Fitting a helical minibinder to a YcaO domain-containing protein

The surface covered by this binder was a stretch of beta strands, bordered by loops from both ends of the target chain, where oily side chains lay beside arginines and a histidine. The target was a YcaO domain-containing protein from Amycolatopsis, possibly just one domain of it, and the binder was an 84-residue miniprotein. Every structure and binding outcome here came from computation, and none was measured.

Target sequence: MYMTTVALAATEGAPQRRLDSNLVVDLLWALAAPELGIQHLRVVTGPGRIRLVVFSVAADARSGALAGKSLCENAIRSAPQLRGWYVEPGAADRPVARSD

Starting binder: SMRDREIREFAAEAARLAASFDRGEPPSEAEVERLLRAVLEVFKGGNRLIEDLVNFVRNAVRDGDDELATELLESLRDALERLL

In silico complex, binder last:
């Protein structure tokens, strides 16, 4: 199993926008394609920021690292609740960890 | 049930340890390991997600990564609570 972290940020002018973490979890699970292999999600929300810890079964570390990013990019495209949010670029460079 | 009581106790202890890491007062490796072994005694061979989360916590603690240990202990708590 692989673990990666993803950070989402809201565009400026939304510092009061704190999304409910349970809402974000449910939304992400509804959009999680089976081939991403998502096994567990942890979501922490704050003003204008969402942090995720994503756990996935993947063939390799690259696929494990991309699972969280792909989920979040799909959610941003698909969900009105995430309009004006984006994946922080530094989050894409974060090292993936393996459970073994 | 007795299993449910054990799961609630494990989740509470995971949350307590996570809070200690978050305050900058990391518990000893021995304290964390006692929780992790107790969890594995119940779930070994029966829940791959729980077993993998235990390994992730163990690795973060050994690496001295308190921020990650916090996140992983809270992930372990969340996964345990979903079994109730």
């Amino acid at each position: 199993m692989y673990m990666t972290t993803v950070a989402l940020a809201a565009t400026e002018g939304a510092p009061q926008r704190r999304l409910d973490s349970n809402l974000v979890v449910d939304l992400l699970w509804a959009l999680a394609a089976p081939e991403l292999g998502i096994q567990h999600l942890r979501v922490v929300t704050g003003p204008g920021r969402i942090r995720l810890v994503v756990f996935s079964v993947a063939a390799d570390a690259r696929s494990g690292a991309l699972a969280g990013k792909s989920l979040c990019e799909n959610a941003i495209r698909s969900a009105p609740q995430l309009r004006g949010w984006y994946v922080e670029p530094g989050a894409a460079d974060r090292p993936v960890a393996r459970s073994d | 049930s007795m299993r449910d009581r054990e799961i609630r106790e494990f989740a509470a202890e995971a949350a307590r340890l996570a809070a200690s890491f978050d305050r900058g007062e990391p518990p000893s490796e021995a304290e964390v390991e006692r929780l992790l072994r107790a969890v594995l005694e119940v779930f070994k061979g029966g829940n791959r997600l729980i077993e993998d989360l235990v390994n992730f916590v163990r690795n973060a603690v050994r690496d001295g990564d308190d921020e990650l240990a916090t996140e992983l202990l809270e992930s372990l708590r969340d996964a345990l609570e979903r079994l109730l």

The binder approached with its third and fourth helices, over the target's nonpolar M1, M3 and F55 and its polar H40, R42 and R51. A script chose the mutations, and each mutant was compared with the working design, meaning the best binder up to that point. Mutations always refer to the binder.

1. The first mutant combined N55R in helix 3 with A79R in helix 4. N55 had only grazed the target's S99, and A79 its H40. Scored against the target, the pair gave about the same predicted affinity and was not kept. The longer arginines reached those residues, and R79 and S75 both hydrogen-bonded to H40. However, E74 and D78 lost their salt bridges to target R42, and S75 left target F55, so gains and losses probably cancelled.

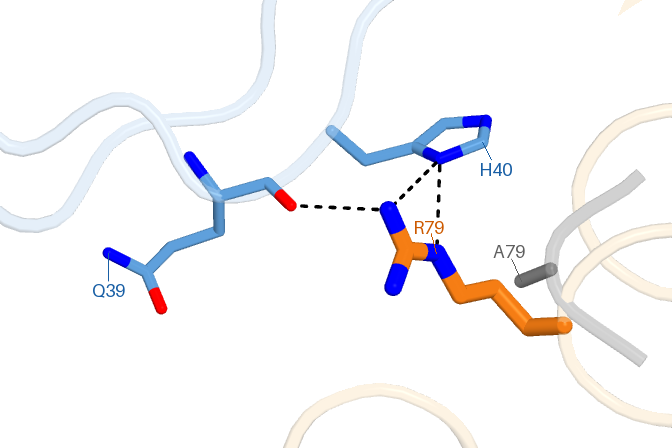
A79R near target Q39 and H40, with the old side chain gray, the new one orange and target residues blue. The close-ups each come from a single predicted structure, whose polar contacts are dashed; a bond that most other predictions lack is treated as absent in the text.

2. F56I came with E67P. In helix 3, F56 had nestled among the target's M1, Y2, M3, F55 and A97 to S99, while E67 in helix 4 paired with target R51. The complex was predicted to form far less readily, and no reliable binding arrangement emerged. Isoleucine lacks the broad ring that spanned this patch, and proline removes a charge and can strain a helix. Either could have been responsible.

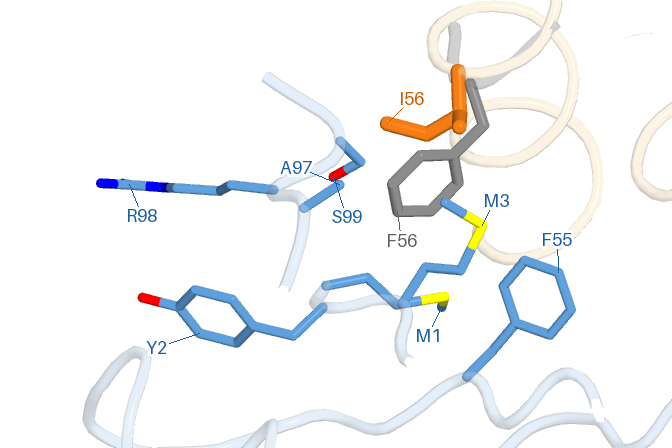
F56I laid onto the earlier pose, among target M1, Y2, M3, F55 and A97 to S99.

3. R48F replaced a helix 3 arginine that had no lasting contact with the target. In the model it appeared detrimental to binding and was dropped. The phenylalanine found no steady partner either, so the contacts did not explain the loss.

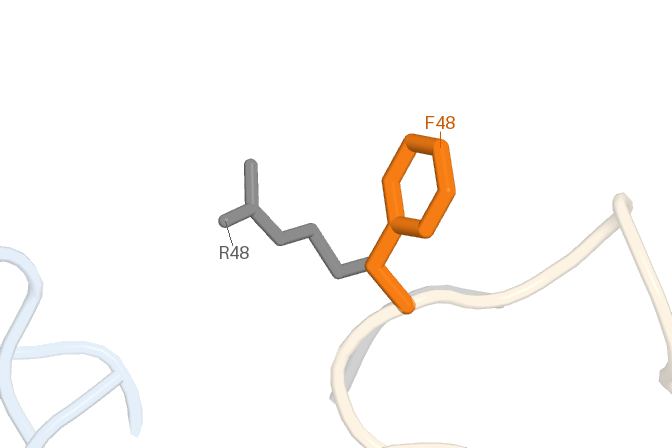
R48F, with no target residue close enough to draw.

4. E71Y and D78E both altered helix 4. E71 had formed a salt bridge with target R51 and leaned on V53, and D78 had paired with target R42. Predicted affinity was reduced, and the pair was set aside. Y71 still touched V53 but offered R51 only a hydrogen bond, while E78 merely brushed H40, L41 and R42. Giving up charge pairing with the arginines was the likely cost.

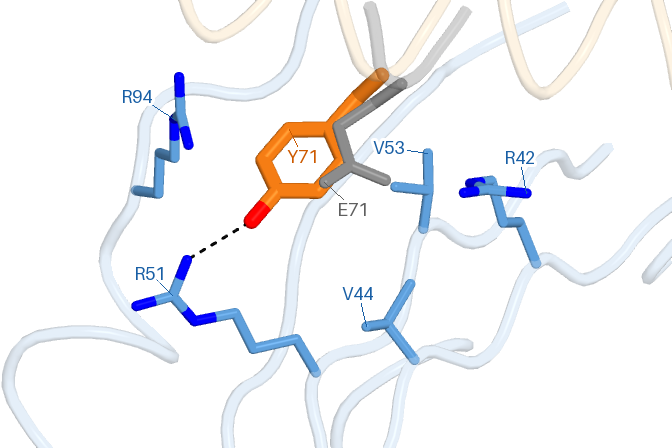
E71Y beside target R42, V44, R51, V53 and R94.

5. A79V enlarged the helix 4 alanine that skimmed target H40. Here the mutation lowered computed binding and was discarded. V79 made no stable contact and the binder shifted: L49 moved from target H40 to F55, L53 and F56 reached target M3 and T5 respectively, and D52 lost its hold on M1 and S99. Since arginine had been tolerated here in mutant 1, valine's branching near the backbone was a more plausible cause than size.

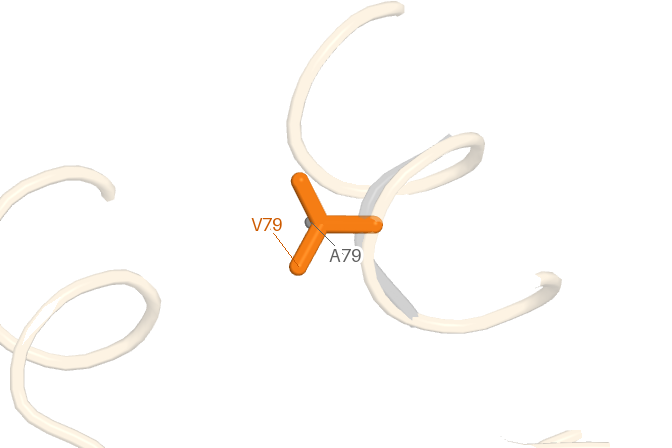
A79V with the two binders superimposed and no target residue close enough to draw.

6. L53W was paired with D78S. L53 in helix 3 had rested on target F55, and D78 had bridged to R42. This mutant's predicted affinity sank far below the working design's, with no dependable placement on the target. Tryptophan may have crowded a leucine-sized space, and serine could not supply the missing charge.

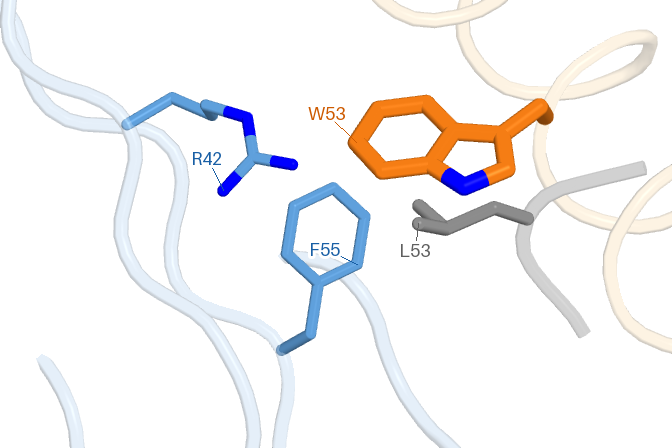
L53W near target R42 and F55.

7. F56V and L72K changed the ring facing the target's chain ends and a helix 4 leucine lying against target M3 and F55. The calculation gave a large loss in affinity and could not settle on a complex. Shrinking one nonpolar side chain and putting a charge on the other would both be expected to spoil an oily contact.

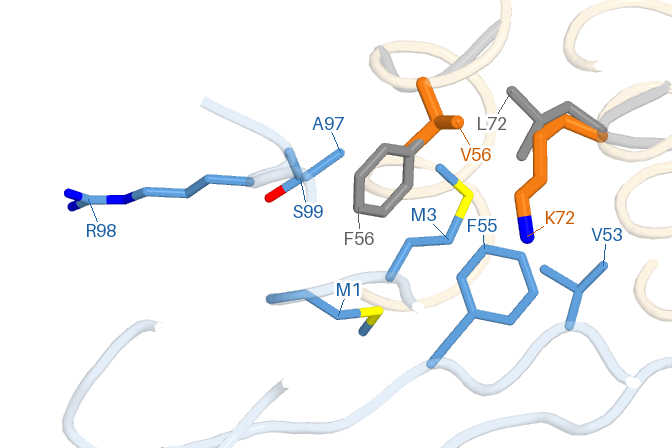
F56V and L72K laid onto the earlier pose, near target M1, M3, V53, F55 and A97 to S99.

8. This mutant carried D52T, F56W, E67L and D78P. D52 in helix 3 had touched target M1 and hydrogen-bonded to S99, F56 lay in the neighbouring patch, and E67 and D78 paired with R51 and R42. The complex was expected to form much less readily, and its geometry was uncertain. Tryptophan kept an aromatic ring, but the lost acids and a proline within helix 4 made this an unclear test of it.

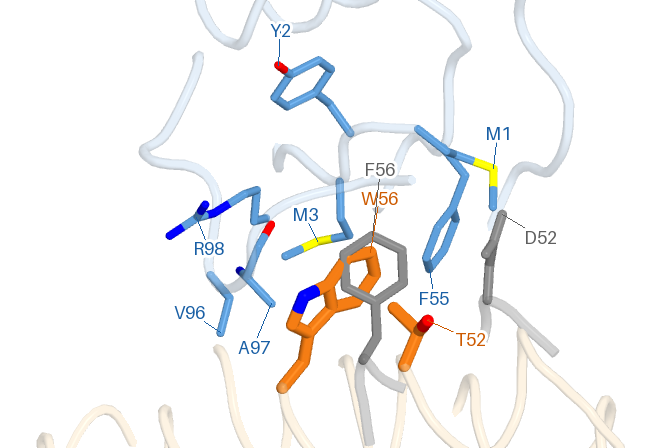
F56W and D52T near target M1, Y2, M3, F55 and V96 to R98.

9. L49A, F56L, E71F and L72A arrived together. L49 in helix 3 had lain against target M1 and H40, F56 and L72 shared M3 and F55, and E71 paired with R51. The set appeared highly detrimental to predicted binding, leaving no trustworthy pose. Much of the nonpolar face had been whittled down, which probably left gaps, and an acid was gone too.

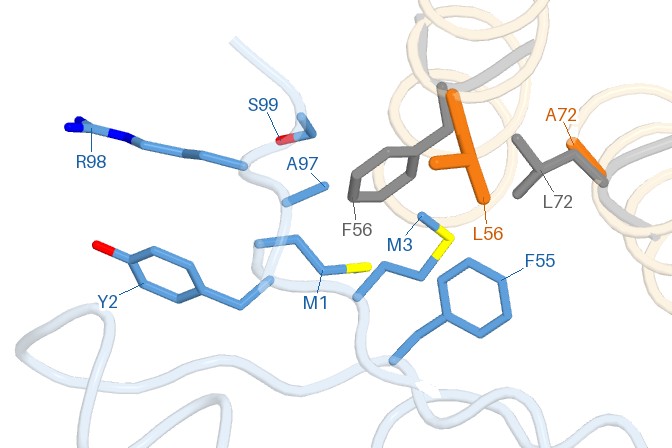
F56L and L72A laid onto the earlier pose, near target M1, Y2, M3, F55 and A97 to S99.

10. E67L, L68K, L72V and S75T all fell in helix 4. The original residues had met target R51, M3, M3 with F55, and F55, respectively. Modelled affinity was sharply reduced, and the binder found no convincing position. Lysine beside the oily M3 and a shorter side chain at 72 were plausible culprits, though no mutation was isolated.

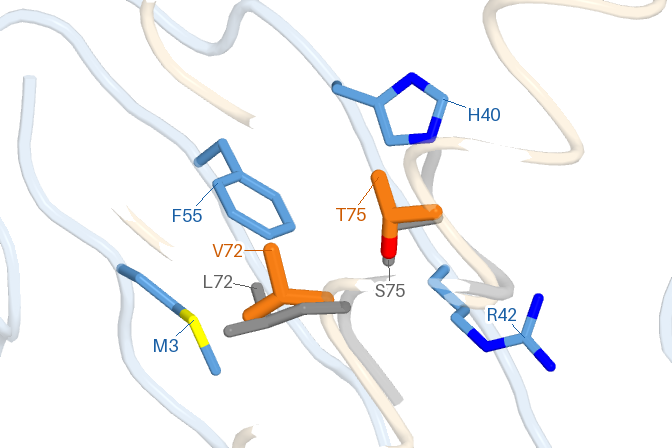
S75T and L72V near target M3, H40, R42 and F55.

11. L49N, E67Y, D78S and R82K touched both ends of the interface. L49 had contacted target M1 and H40, the acids had paired with R51 and R42, and R82 in helix 4 had hydrogen-bonded to H40. Together they greatly lowered computed binding and gave no credible complex. Losing nonpolar contact and charge pairing at once was probably too much.

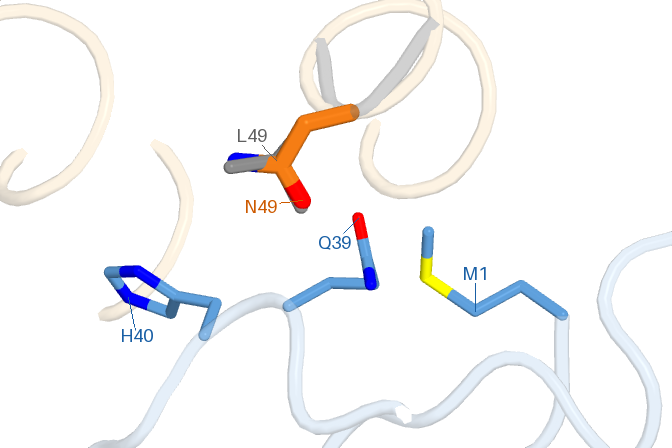
L49N laid onto the earlier pose, beside target M1, Q39 and H40.

12. Next came L49I, F56P, E71G and L72Y, replacing side chains that had covered target M1, M3 and F55 and paired with R51. Predicted affinity fell well below the working design's, without a well-defined pose. Proline and glycine both tend to destabilize helices, so the binder's shape may have suffered along with its contacts. The starting binder remained the working design.

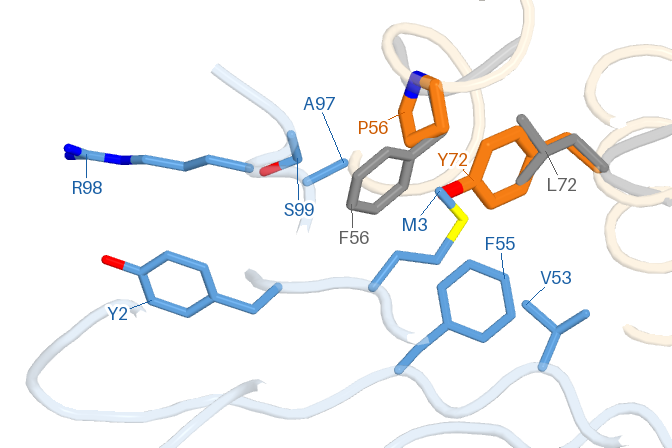
F56P and L72Y laid onto the earlier pose, near target Y2, M3, V53, F55 and A97 to S99.

13. E74M replaced a helix 4 glutamate that lay along target R42 and formed a salt bridge with it. The result was a predicted gain in affinity, and this became the working design. M74 still rested against R42, without the charge pair. An arginine's stem is partly nonpolar and may have suited methionine, while D78 remained to meet the charged tip.

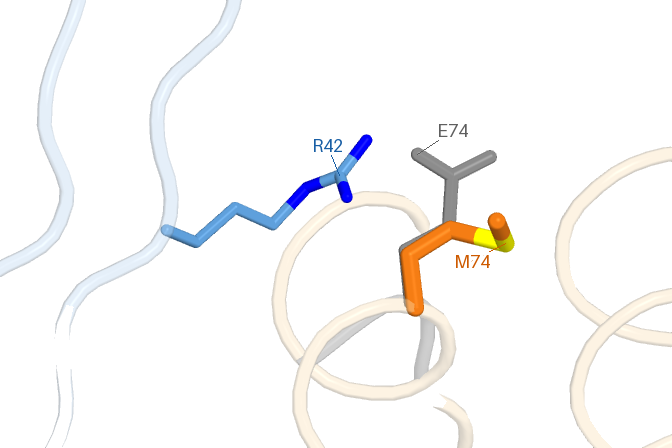
E74M beside target R42.

14. D52E and S75N lengthened two polar side chains. D52 had met target M1 and S99, and S75 had sat against F55. The complex was predicted to form far less readily, with no clear docking position, so neither was kept. Glutamate may have been repelled by the target's nearby D100, or asparagine may have been too polar and bulky beside F55.

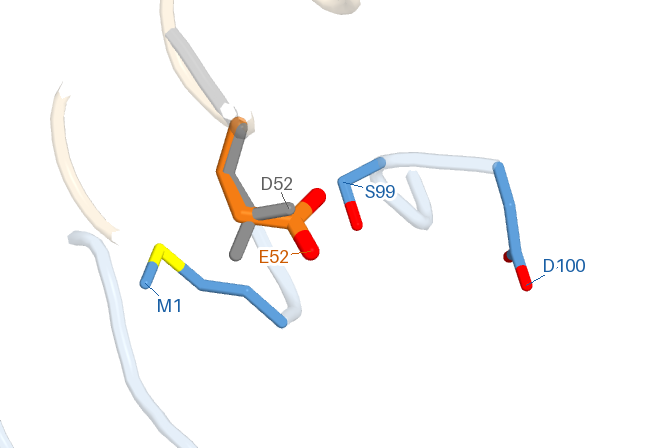
D52E laid onto the earlier pose, near target M1, S99 and D100.

15. R48F and D78E were now tried together. In the working design R48 only just reached target M1, and D78 paired with R42. The combination appeared beneficial to predicted binding and was carried forward. F48 settled against target M1 and V57, while E78 kept the salt bridge, lay along R42 and hydrogen-bonded to H40. Both mutations had appeared in poorer mutants earlier, so their value seemed to depend on context, perhaps on each other or on M74.

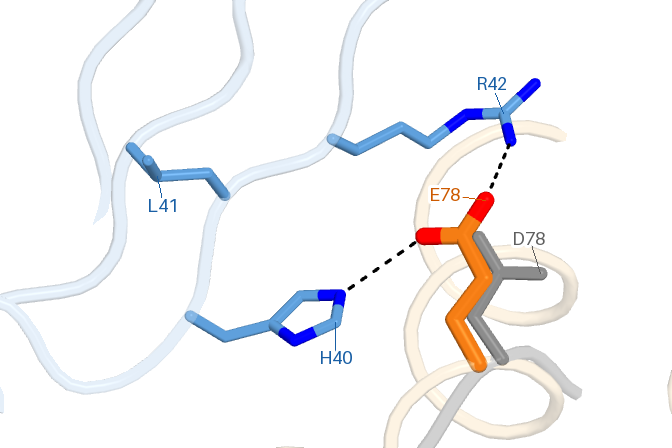
D78E beside target H40, L41 and R42.

16. This mutant combined R37E, N47T, D52S and S75V. R37 in helix 2 and N47 in a loop had no steady target contacts, D52 met M1 and S99, and S75 touched F55. Predicted affinity improved, and all four joined the working design. V75 lay against both F55 and R42, plausibly a better nonpolar fit. S52 kept only M1, but the binder's N55 now touched S99 and N59 hydrogen-bonded to its backbone. E67 lost R51, M74 left R42, and E37 and T47 stayed clear of the target. No single mutation could be credited.

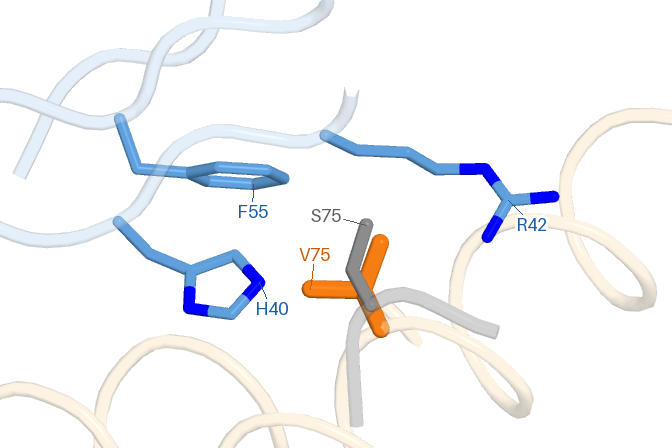
S75V among target H40, R42 and F55.

17. L49W, D65E, E67D and L68F were made together. L49 had touched target M1, Q39 and H40. D65, in a loop, and E67 had paired with target R94, and L68 had lain against M3 and R94. The set lowered modelled binding greatly and was rejected. The binder took a different pose: W49 had no stable partner, E65 paired with R51, D67 grazed V44, and F68 lay on T5 and R51 to V53. The larger rings may not have fitted the original arrangement.

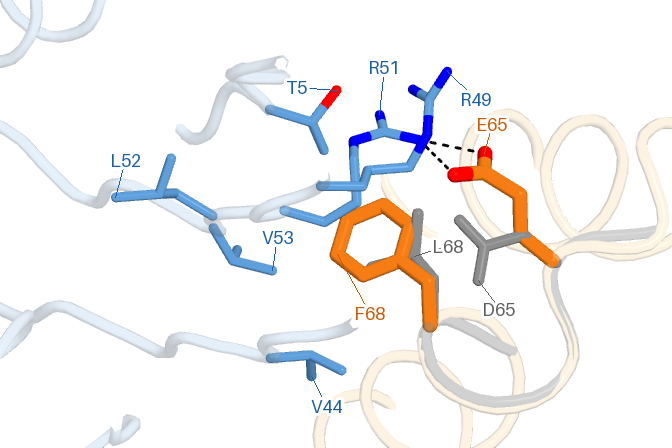
L68F and D65E with the two binders superimposed, near target T5, V44, R49 and R51 to V53.

The best design overall was mutant 16, carrying R37E, N47T, R48F, D52S, E74M, S75V and D78E. It was predicted to bind far better than the starting binder, with a confidently modelled interface.

Final binder: SMRDREIREFAAEAARLAASFDRGEPPSEAEVERLLEAVLEVFKGGTFLIESLVNFVRNAVRDGDDELATELLMVLREALERLL

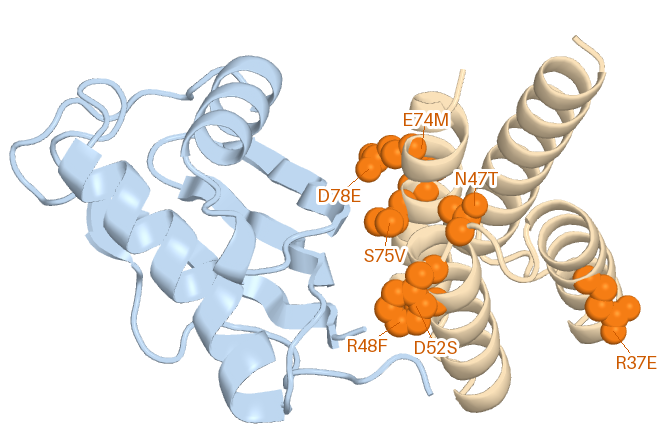
The final complex, with the target pale blue, the binder pale orange and side chains that differ from the start as orange spheres.

The predictions favored a nonpolar centre over the target's M1, M3 and F55, built from the binder's F56 and leucines at 49, 53, 68 and 72. Every mutant that replaced one of these fared far worse, though always with other mutations present. In the right company, phenylalanine at 48, a small serine at 52 and valine at 75 suited the edges of that centre.

Around it, the models favored acids facing the target's arginines: E71 for R42 and R51, E78 for R42, and D65 and E67 for R94. Hydrogen bonds from E78 and R82 to target H40, and from N59 to the backbone of S99, completed the rim. Not every salt bridge was needed, since methionine did better than glutamate at 74. The predictions argued against resizing or charging the central side chains, stripping several acids at once, placing valine at 79, and putting proline or glycine into the binding helices.